Client: The target is an HTH deoR-type domain-containing protein from Enterococcus.

Target sequence: MKVVIGGRIGMIENYIEKEIMRQVKLTEYLYECKKLVISDVAKRLDVSFNTIKRDFDRLVFQLEDYIVSYEITKTHMTVWFDTIYTRYDLIKQIYSYSKF

Starting minibinder: PSPETERRVARLLAEARSLKRRVEPFLRAGGRSPEDTPGGLEREAARILRAAREALSALERSARPPSPAERVLRAQARRVVNISGYLLEILQQ

Predicted structure:
């Protein structure tokens, strides 16, 4: 039965990887487009509206030092990243949380 | 917005960022476990969150459209809510 416990640990790590990958995708969408329609992002990422809003809260927390300002309404989310940071800088920051 | 309100929100933002820096090592890969934090970090996050929500509520009570300065201050208070709220959530896990 200890093998099942080991499998569960692998499931936890895989679950974390899914969340990090979603964070990366959301970050890339905001980096490229700045302003997103929340419902479209939820559909594209195959998650609920509430999940995308929670992902946004996590994103702005993780990237707080990289963000000049942000806005979220009932329909849209917008982030103005500090232009001194590259896409690589943002993604590297997201991955610093990957082994939590 | 009054100078006192501006100072209060600025202080809360600084406190939230300071708390975040203290907690972040535990959130990152290879991070160290909190050694003697009997709930002090959690209580601090909750205090900051509560104060930020009160400040935001006070700023939003006016029926008038907010001035540019008021919009900036509201955005700062919302940033404190995000930082402290997320910290509280993860510290309670």
């Amino acid at each position: 039965m200890k093998v099942v416990i080991g499998g569960r640990i692998g499931m936890i790590e895989n679950y974390i990887e899914k969340e990090i990958m979603r964070q990366v995708k959301l970050t890339e969408y905001l980096y490229e487009c700045k302003k997103l329609v929340i419902s479209d992002v939820a559909k594209r990422l195959d998650v609920s509206f509430n999940t995308i809003k929670r992902d946004f809260d996590r994103l702005v927390f993780q990237l707080e030092d990289y963000i000049v300002s942000y806005e979220i309404t009932k329909t849209h989310m917008t982030v103005w990243f500090d232009t001194i940071y590259t896409r690589y800088d943002l993604i590297k920051q997201i991955y610093s949380y990957s082994k939590f | 917005p009054s100078p006192e309100t501006e100072r209060r929100v600025a202080r809360l933002l600084a406190e939230a960022r300071s708390l975040k820096r203290r907690v972040e090592p535990f959130l990152r890969a290879g991070g160290r476990s909190p050694e003697d934090t009997p709930g002090g970090l959690e209580r601090e996050a909750a205090r900051i969150l509560r104060a930020a929500r009160e400040a935001l509520s006070a700023l939003e009570r006016s029926a008038r459209p907010p001035s540019p300065a008021e919009r900036v201050l509201r955005a700062q208070a919302r940033r404190v809510v995000n930082i402290s709220g997320y910290l509280l959530e993860i510290l309670q896990q």

Consultant: Every structure and binding outcome discussed here is a computational prediction, not a measurement.

Client: I need a binder at least as good as the starting design, our reference. Does R28Q+I83Q clear that bar?

Consultant: No, it is predicted to fall short. On binder helix 1, Arg28 hydrogen-bonds to target Ser96, whereas the shorter Gln28 only rests against Ser96 and Tyr97. On helix 3, Gln83 keeps Ile83's contact with target Glu64 and adds Phe61. The lost bond or the more polar packing could be responsible.

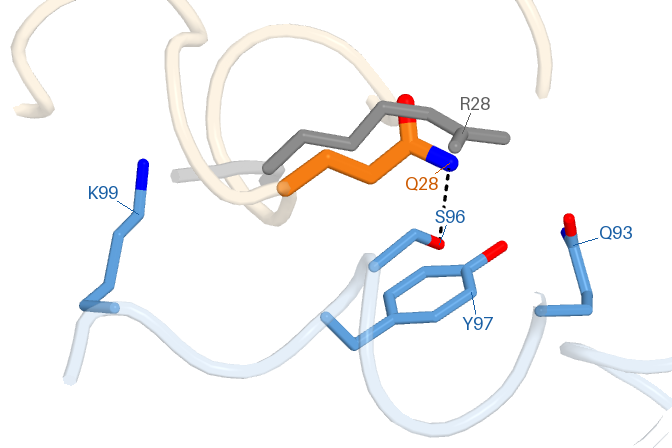
R28Q near target Ser96 and Tyr97, with the old side chain gray, the new one orange and target residues blue. These views use one predicted model apiece and draw its polar contacts as dashes; the text counts only contacts that most of the models share.

Client: If the binder carried R17K+E24M+S57A+Y86I, would binding get stronger?

Consultant: No, it is expected to weaken. On helix 1, Lys17 loses arginine's salt bridge to target Glu64, and Met24 trades a hydrogen bond to target Tyr97 for packing. On helix 3, Ile86 still lies against target Arg58 and Phe61 but lacks tyrosine's hydrogen bond to Arg58. Position 57, on helix 2, stays outside the interface. No single substitution can be blamed.

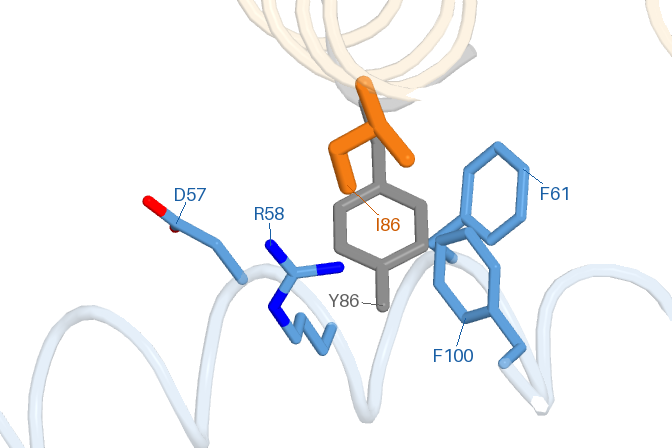
Y86I beside target Asp57, Arg58 and Phe61.

Client: Verdict on K20A+F26I?

Consultant: Highly detrimental in the prediction, with no reliable bound arrangement. Lys20, on helix 1, lies against target Phe61 and hydrogen-bonds to its backbone, which alanine's methyl group cannot do. Binder Phe26 has no lasting target contact, though replacing it might disturb the fold.

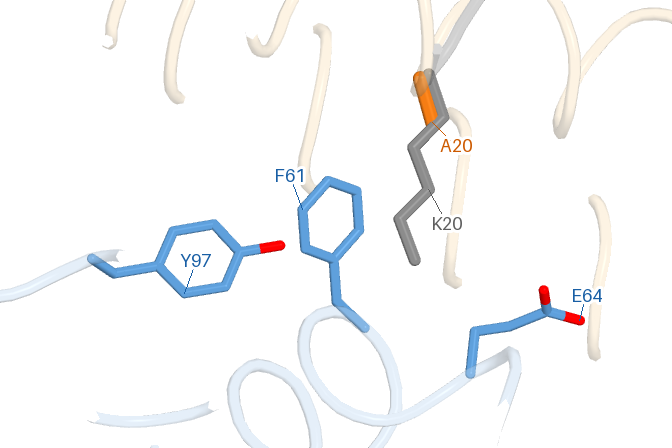
K20A overlaid on the reference pose, near target Phe61, Glu64 and Tyr97.

Client: Is this binder improved by A75S+I90D?

Consultant: It appears so in the prediction, and this becomes the reference. Neither helix 3 position engaged the target before, and Ser75 still does not. Asp90, however, forms a salt bridge with target Arg58. That charge pairing is the likely benefit, although the substitutions are not separated.

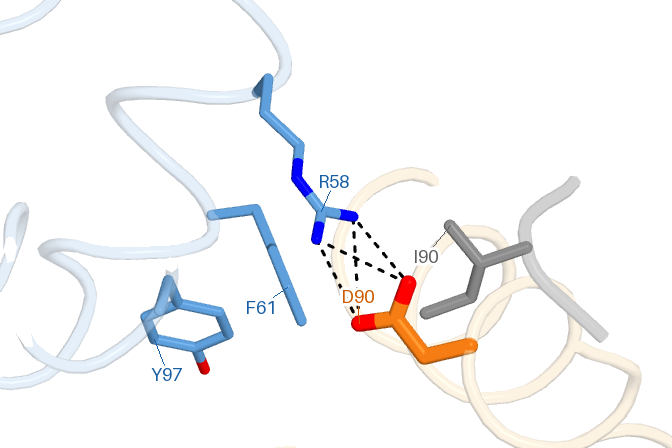
I90D near target Arg58 and Phe61.

Client: Say what V72Q+R79M does to the interaction.

Consultant: It is predicted to loosen it severely, leaving no convincing complex. Arg79, on helix 3, pairs with target Glu64, lies against Tyr70 and hydrogen-bonds to the Ile67 backbone. Methionine cannot supply those polar links, which may matter in this setting. Binder Val72, on the same helix, makes no stable contact.

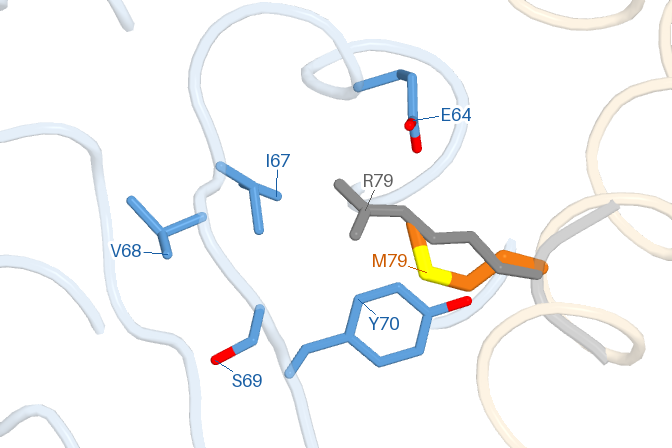
R79M overlaid on the reference pose, near target Glu64, Ile67 and Tyr70.

Client: In your view, is E54A+R79M a gain or a loss?

Consultant: Seemingly a heavy loss, as the predicted placement is again uncertain. Binder Glu54, on helix 2, sits away from the interface. Since both rounds share R79M, I suspect this particular reference depends on Arg79.

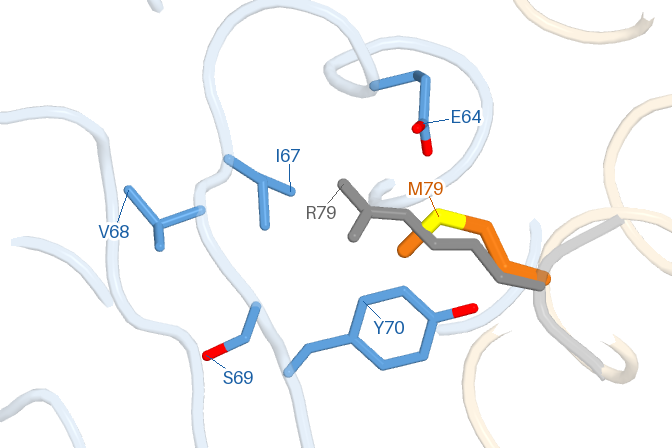
R79M overlaid on the reference pose, with target Glu64 and Ile67 through Tyr70.

Client: Does I83Y+Y86E at least match the reference?

Consultant: No, it is predicted to fall far short, without a trustworthy pose. Binder Ile83 and Tyr86 both cover target Phe61. Tyrosine may be too bulky at 83, while glutamate at 86 would replace hydrophobic packing with a charge close to target Asp57.

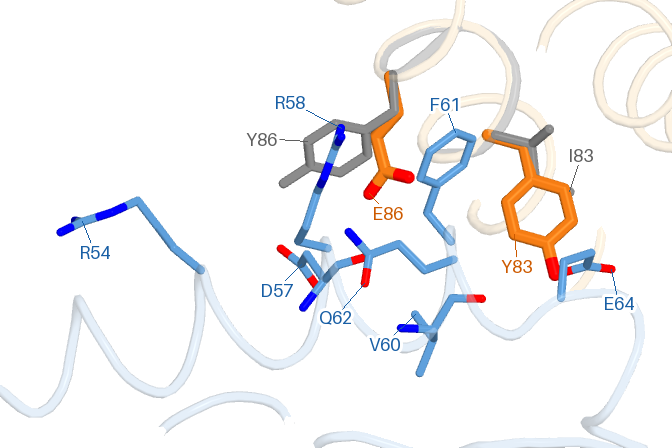
I83Y and Y86E overlaid on the reference pose, near target Asp57, Arg58, Phe61 and Glu64.

Client: Would K20Y+R21N strengthen binding?

Consultant: No, modelled binding weakens sharply, and no dependable complex emerges. In the reference, Lys20 touches target Phe61, Gln62 and Glu64, and neighboring Arg21 forms a salt bridge with target Asp65. Removing both positive charges plausibly suits this acidic patch poorly.

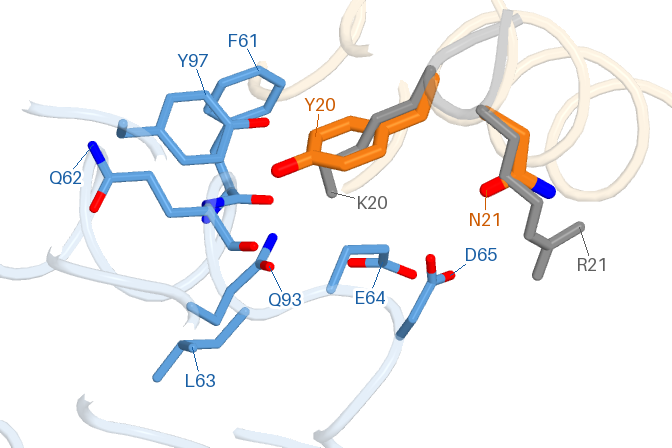
K20Y and R21N overlaid on the reference pose, near target Phe61, Glu64 and Asp65.

Client: Your verdict on E24D+R28E?

Consultant: Predicted to be very detrimental, with the binding mode unresolved. Binder Glu24 hydrogen-bonds to target Tyr97, which the shorter aspartate may not reach. Binder Arg28 bonds to target Ser96 and leans on Phe100. Reversing its charge also puts two acids on adjacent helical turns, where they may repel.

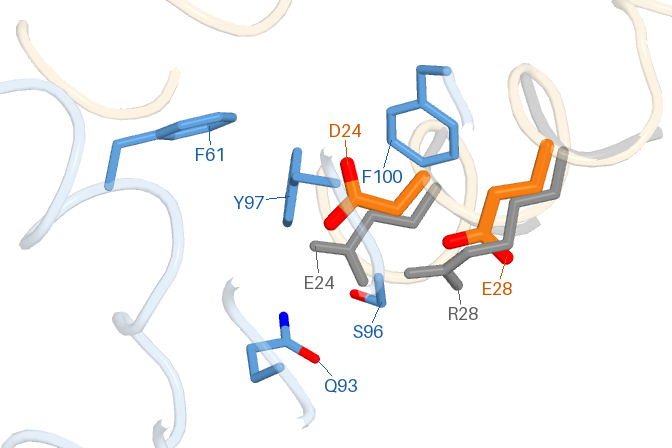
E24D and R28E overlaid on the reference pose, near target Ser96, Tyr97 and Phe100.

Client: Does L13K+R21E+R79K+D90S improve the binder?

Consultant: It appears not; predicted binding is far worse, with no credible pose. Leu13, on helix 1, only grazes target Glu64. Glu21 would confront target Asp65 with a like charge, Ser90 cannot keep the salt bridge to target Arg58, and Lys79 may not reproduce arginine's bonding. Any of these could contribute.

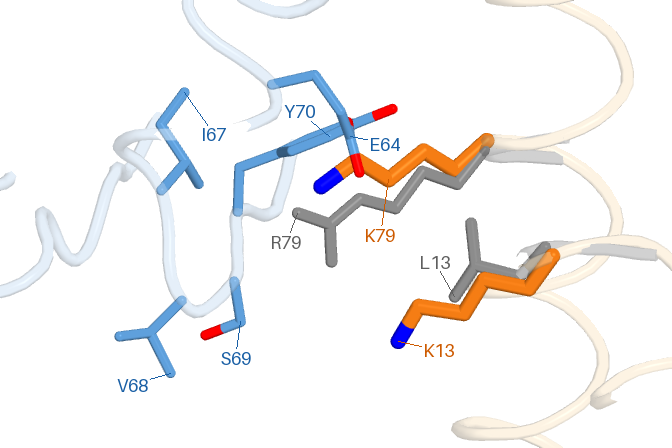
R79K and L13K overlaid on the reference pose, near target Glu64, Ile67 and Tyr70.

Client: What does R21I+E24D do to the interaction?

Consultant: It loosens it greatly in the prediction, and the binder finds no clear placement. Ile21 cannot pair with target Asp65, and Asp24 may again stop short of target Tyr97. Both rounds with E24D fare badly, but each also removes an arginine.

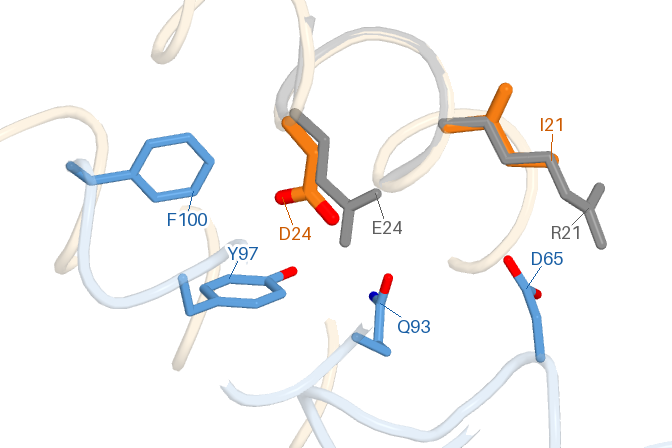
E24D and R21I overlaid on the reference pose, near target Asp65 and Tyr97.

Client: Is L13M+R17Q+R21L+I83K a gain or a loss?

Consultant: Seemingly a large loss, with the modelled complex in doubt. Binder Gln17 and Leu21 remove the charges that pair with target Glu64 and Asp65, and Lys83 puts a charge where isoleucine covers target Phe61. Position 13 is marginal to the interface, so the others are likelier causes.

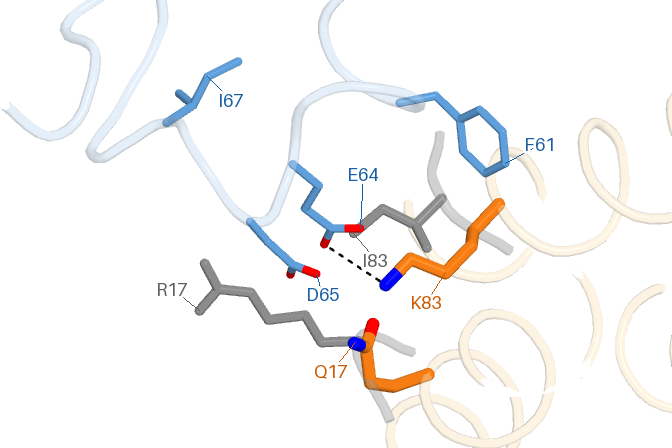
I83K and R17Q near target Phe61, Glu64 and Asp65.

Client: I still need to equal the reference or beat it. Does R17I+R28K?

Consultant: No, it is expected to fall well below, with no settled pose. Ile17 cannot form a salt bridge with target Glu64. Lys28 keeps its charge but lacks arginine's flat, hydrogen-bonding tip, which may suit target Ser96 and Phe100 better.

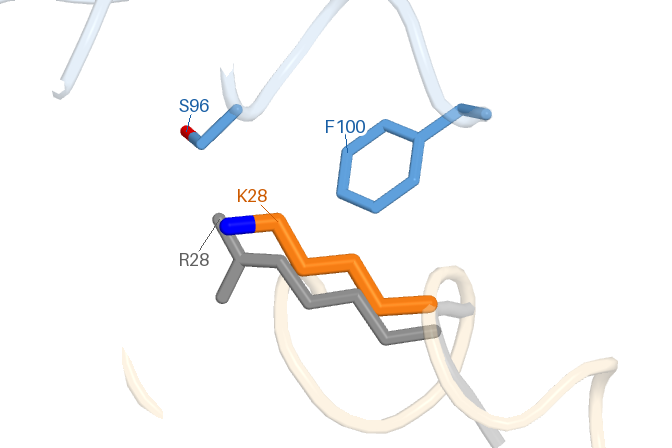
R28K overlaid on the reference pose, beside target Ser96 and Phe100.

Client: With E24M+Y86V, would binding get stronger?

Consultant: Yes, it is predicted to, making this the new reference. Met24 gives up the hydrogen bond to target Tyr97 but packs against both that ring and Phe61. Val86 keeps only Phe61 of tyrosine's partners, and binder Lys20 gains a salt bridge to target Glu64. Hydrophobic cover for the aromatic patch may help, although Met24 also appeared in the second round's weaker combination.

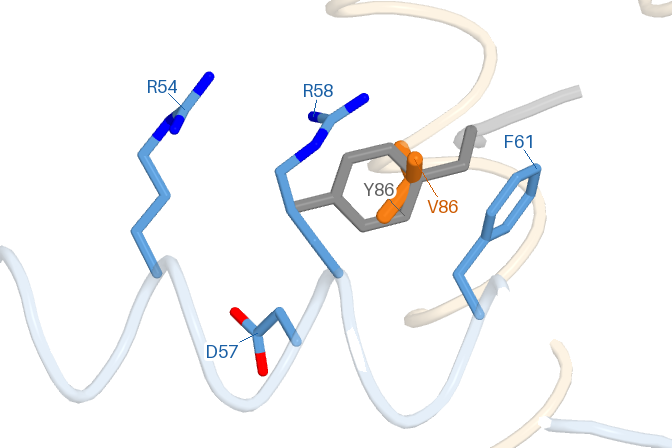
Y86V beside target Asp57, Arg58 and Phe61.

Client: And the verdict on R17K+V72Q?

Consultant: Detrimental, by the prediction. Lys17 hardly reaches target Glu64, losing arginine's salt bridge, and Gln72 finds no steady partner. Binder Asn82 also slips off target Val60. Contacts seem to be surrendered with nothing in return.

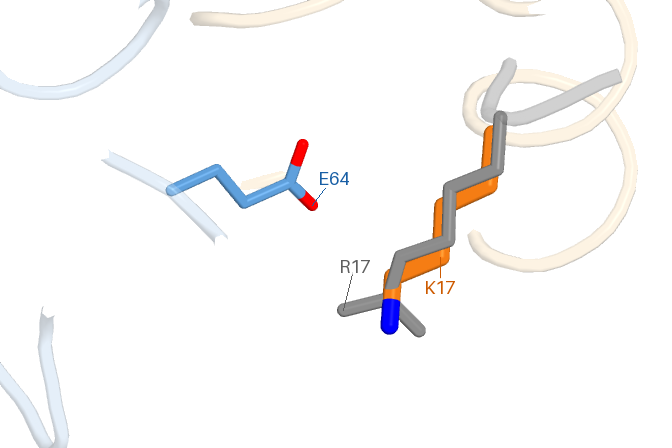
R17K beside target Glu64.

Client: Is the binder improved by R17K+R79M?

Consultant: It appears not; predicted binding is about the same, so the reference stays. This time Lys17 keeps the salt bridge to target Glu64. Met79 exchanges arginine's backbone hydrogen bonds for packing among target Val60, Glu64, Ile67 and Tyr70, while binder Ser75 and Arg78 gain hydrogen bonds to Tyr70. These contacts may compensate, though they do not explain why R79M fared so badly earlier.

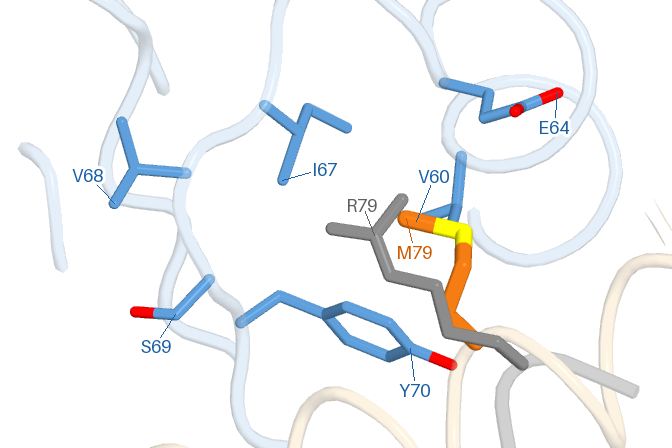
R79M among target Val60, Glu64, Ile67 and Tyr70.

Client: Say what R17K+V72Q+R79M+V86I does to the interaction.

Consultant: It is predicted to tighten it, and this becomes the reference. Lys17 merely rests on target Glu64, and Met79 packs as in the previous round. Gln72 now hydrogen-bonds to target Ser69 and the Val68 backbone, while Ile86 extends valine's contact with target Phe61 to Asp57 and Arg58. Binder Ser75 bonds to target Ser69 and Tyr70, and binder Arg71 pairs with target Glu71.

Only V72Q and V86I distinguish this from the previous variant, so one or both tip the balance, probably by seating helix 3 more fully.

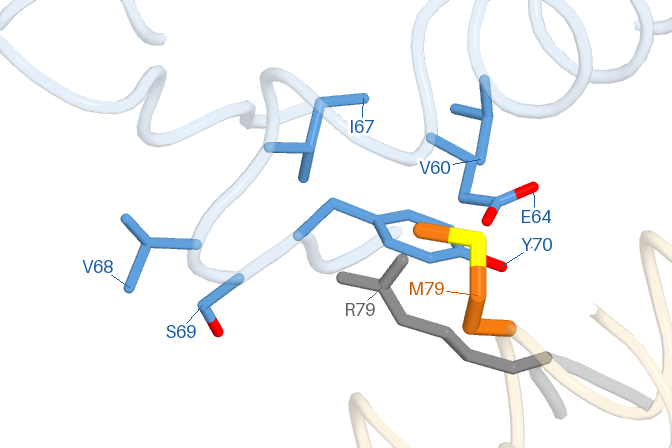
R79M with target Val60, Glu64 and Ile67 through Tyr70.

Client: Which design comes out best overall?

Consultant: That last one, which has a confidently modelled interface and is predicted to bind far better than the start. It carries R17K+E24M+V72Q+A75S+R79M+Y86I+I90D.

Final sequence: PSPETERRVARLLAEAKSLKRRVMPFLRAGGRSPEDTPGGLEREAARILRAAREALSALERSARPPSPAERQLRSQARMVVNISGILLEDLQQ

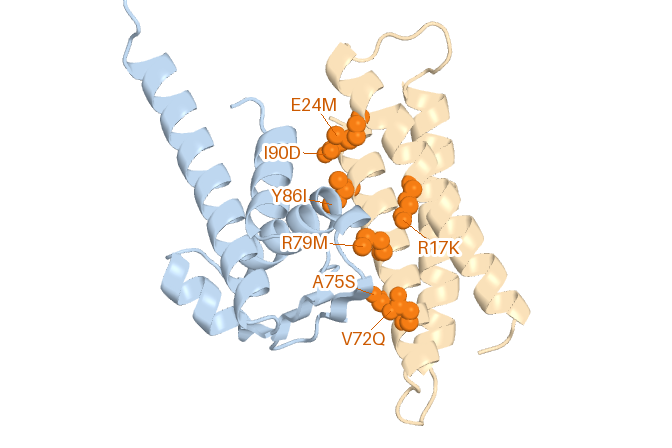
The whole final complex, with the target pale blue, the binder pale orange and side chains that differ from the start as orange spheres.

Client: What does this target want from a binder?

Consultant: The predictions favor hydrophobic cover for target Phe61, supplied by binder Met24, Ile83, Ile86 and Leu87, with Met24 also reaching target Tyr97. They favor complementary charges around that patch: binder Lys20 for target Glu64, and binder Glu89 and Asp90 for target Arg58.

Along the target strand from Val68 to Glu71, they favor polar partners such as binder Gln72, Ser75 and Arg71. Position 79 suits either arginine bonding to the target backbone or, in the later designs, methionine packing between target Val60 and Tyr70.

They argue against removing the positive charges at binder positions 17, 20 and 21, replacing Ile83 or Arg28, or putting aspartate at 24 or glutamate at 86, although all of these come with other substitutions. They also favor judging combinations whole, since R17K, V72Q and R79M each appear in weaker variants as well as in the best design.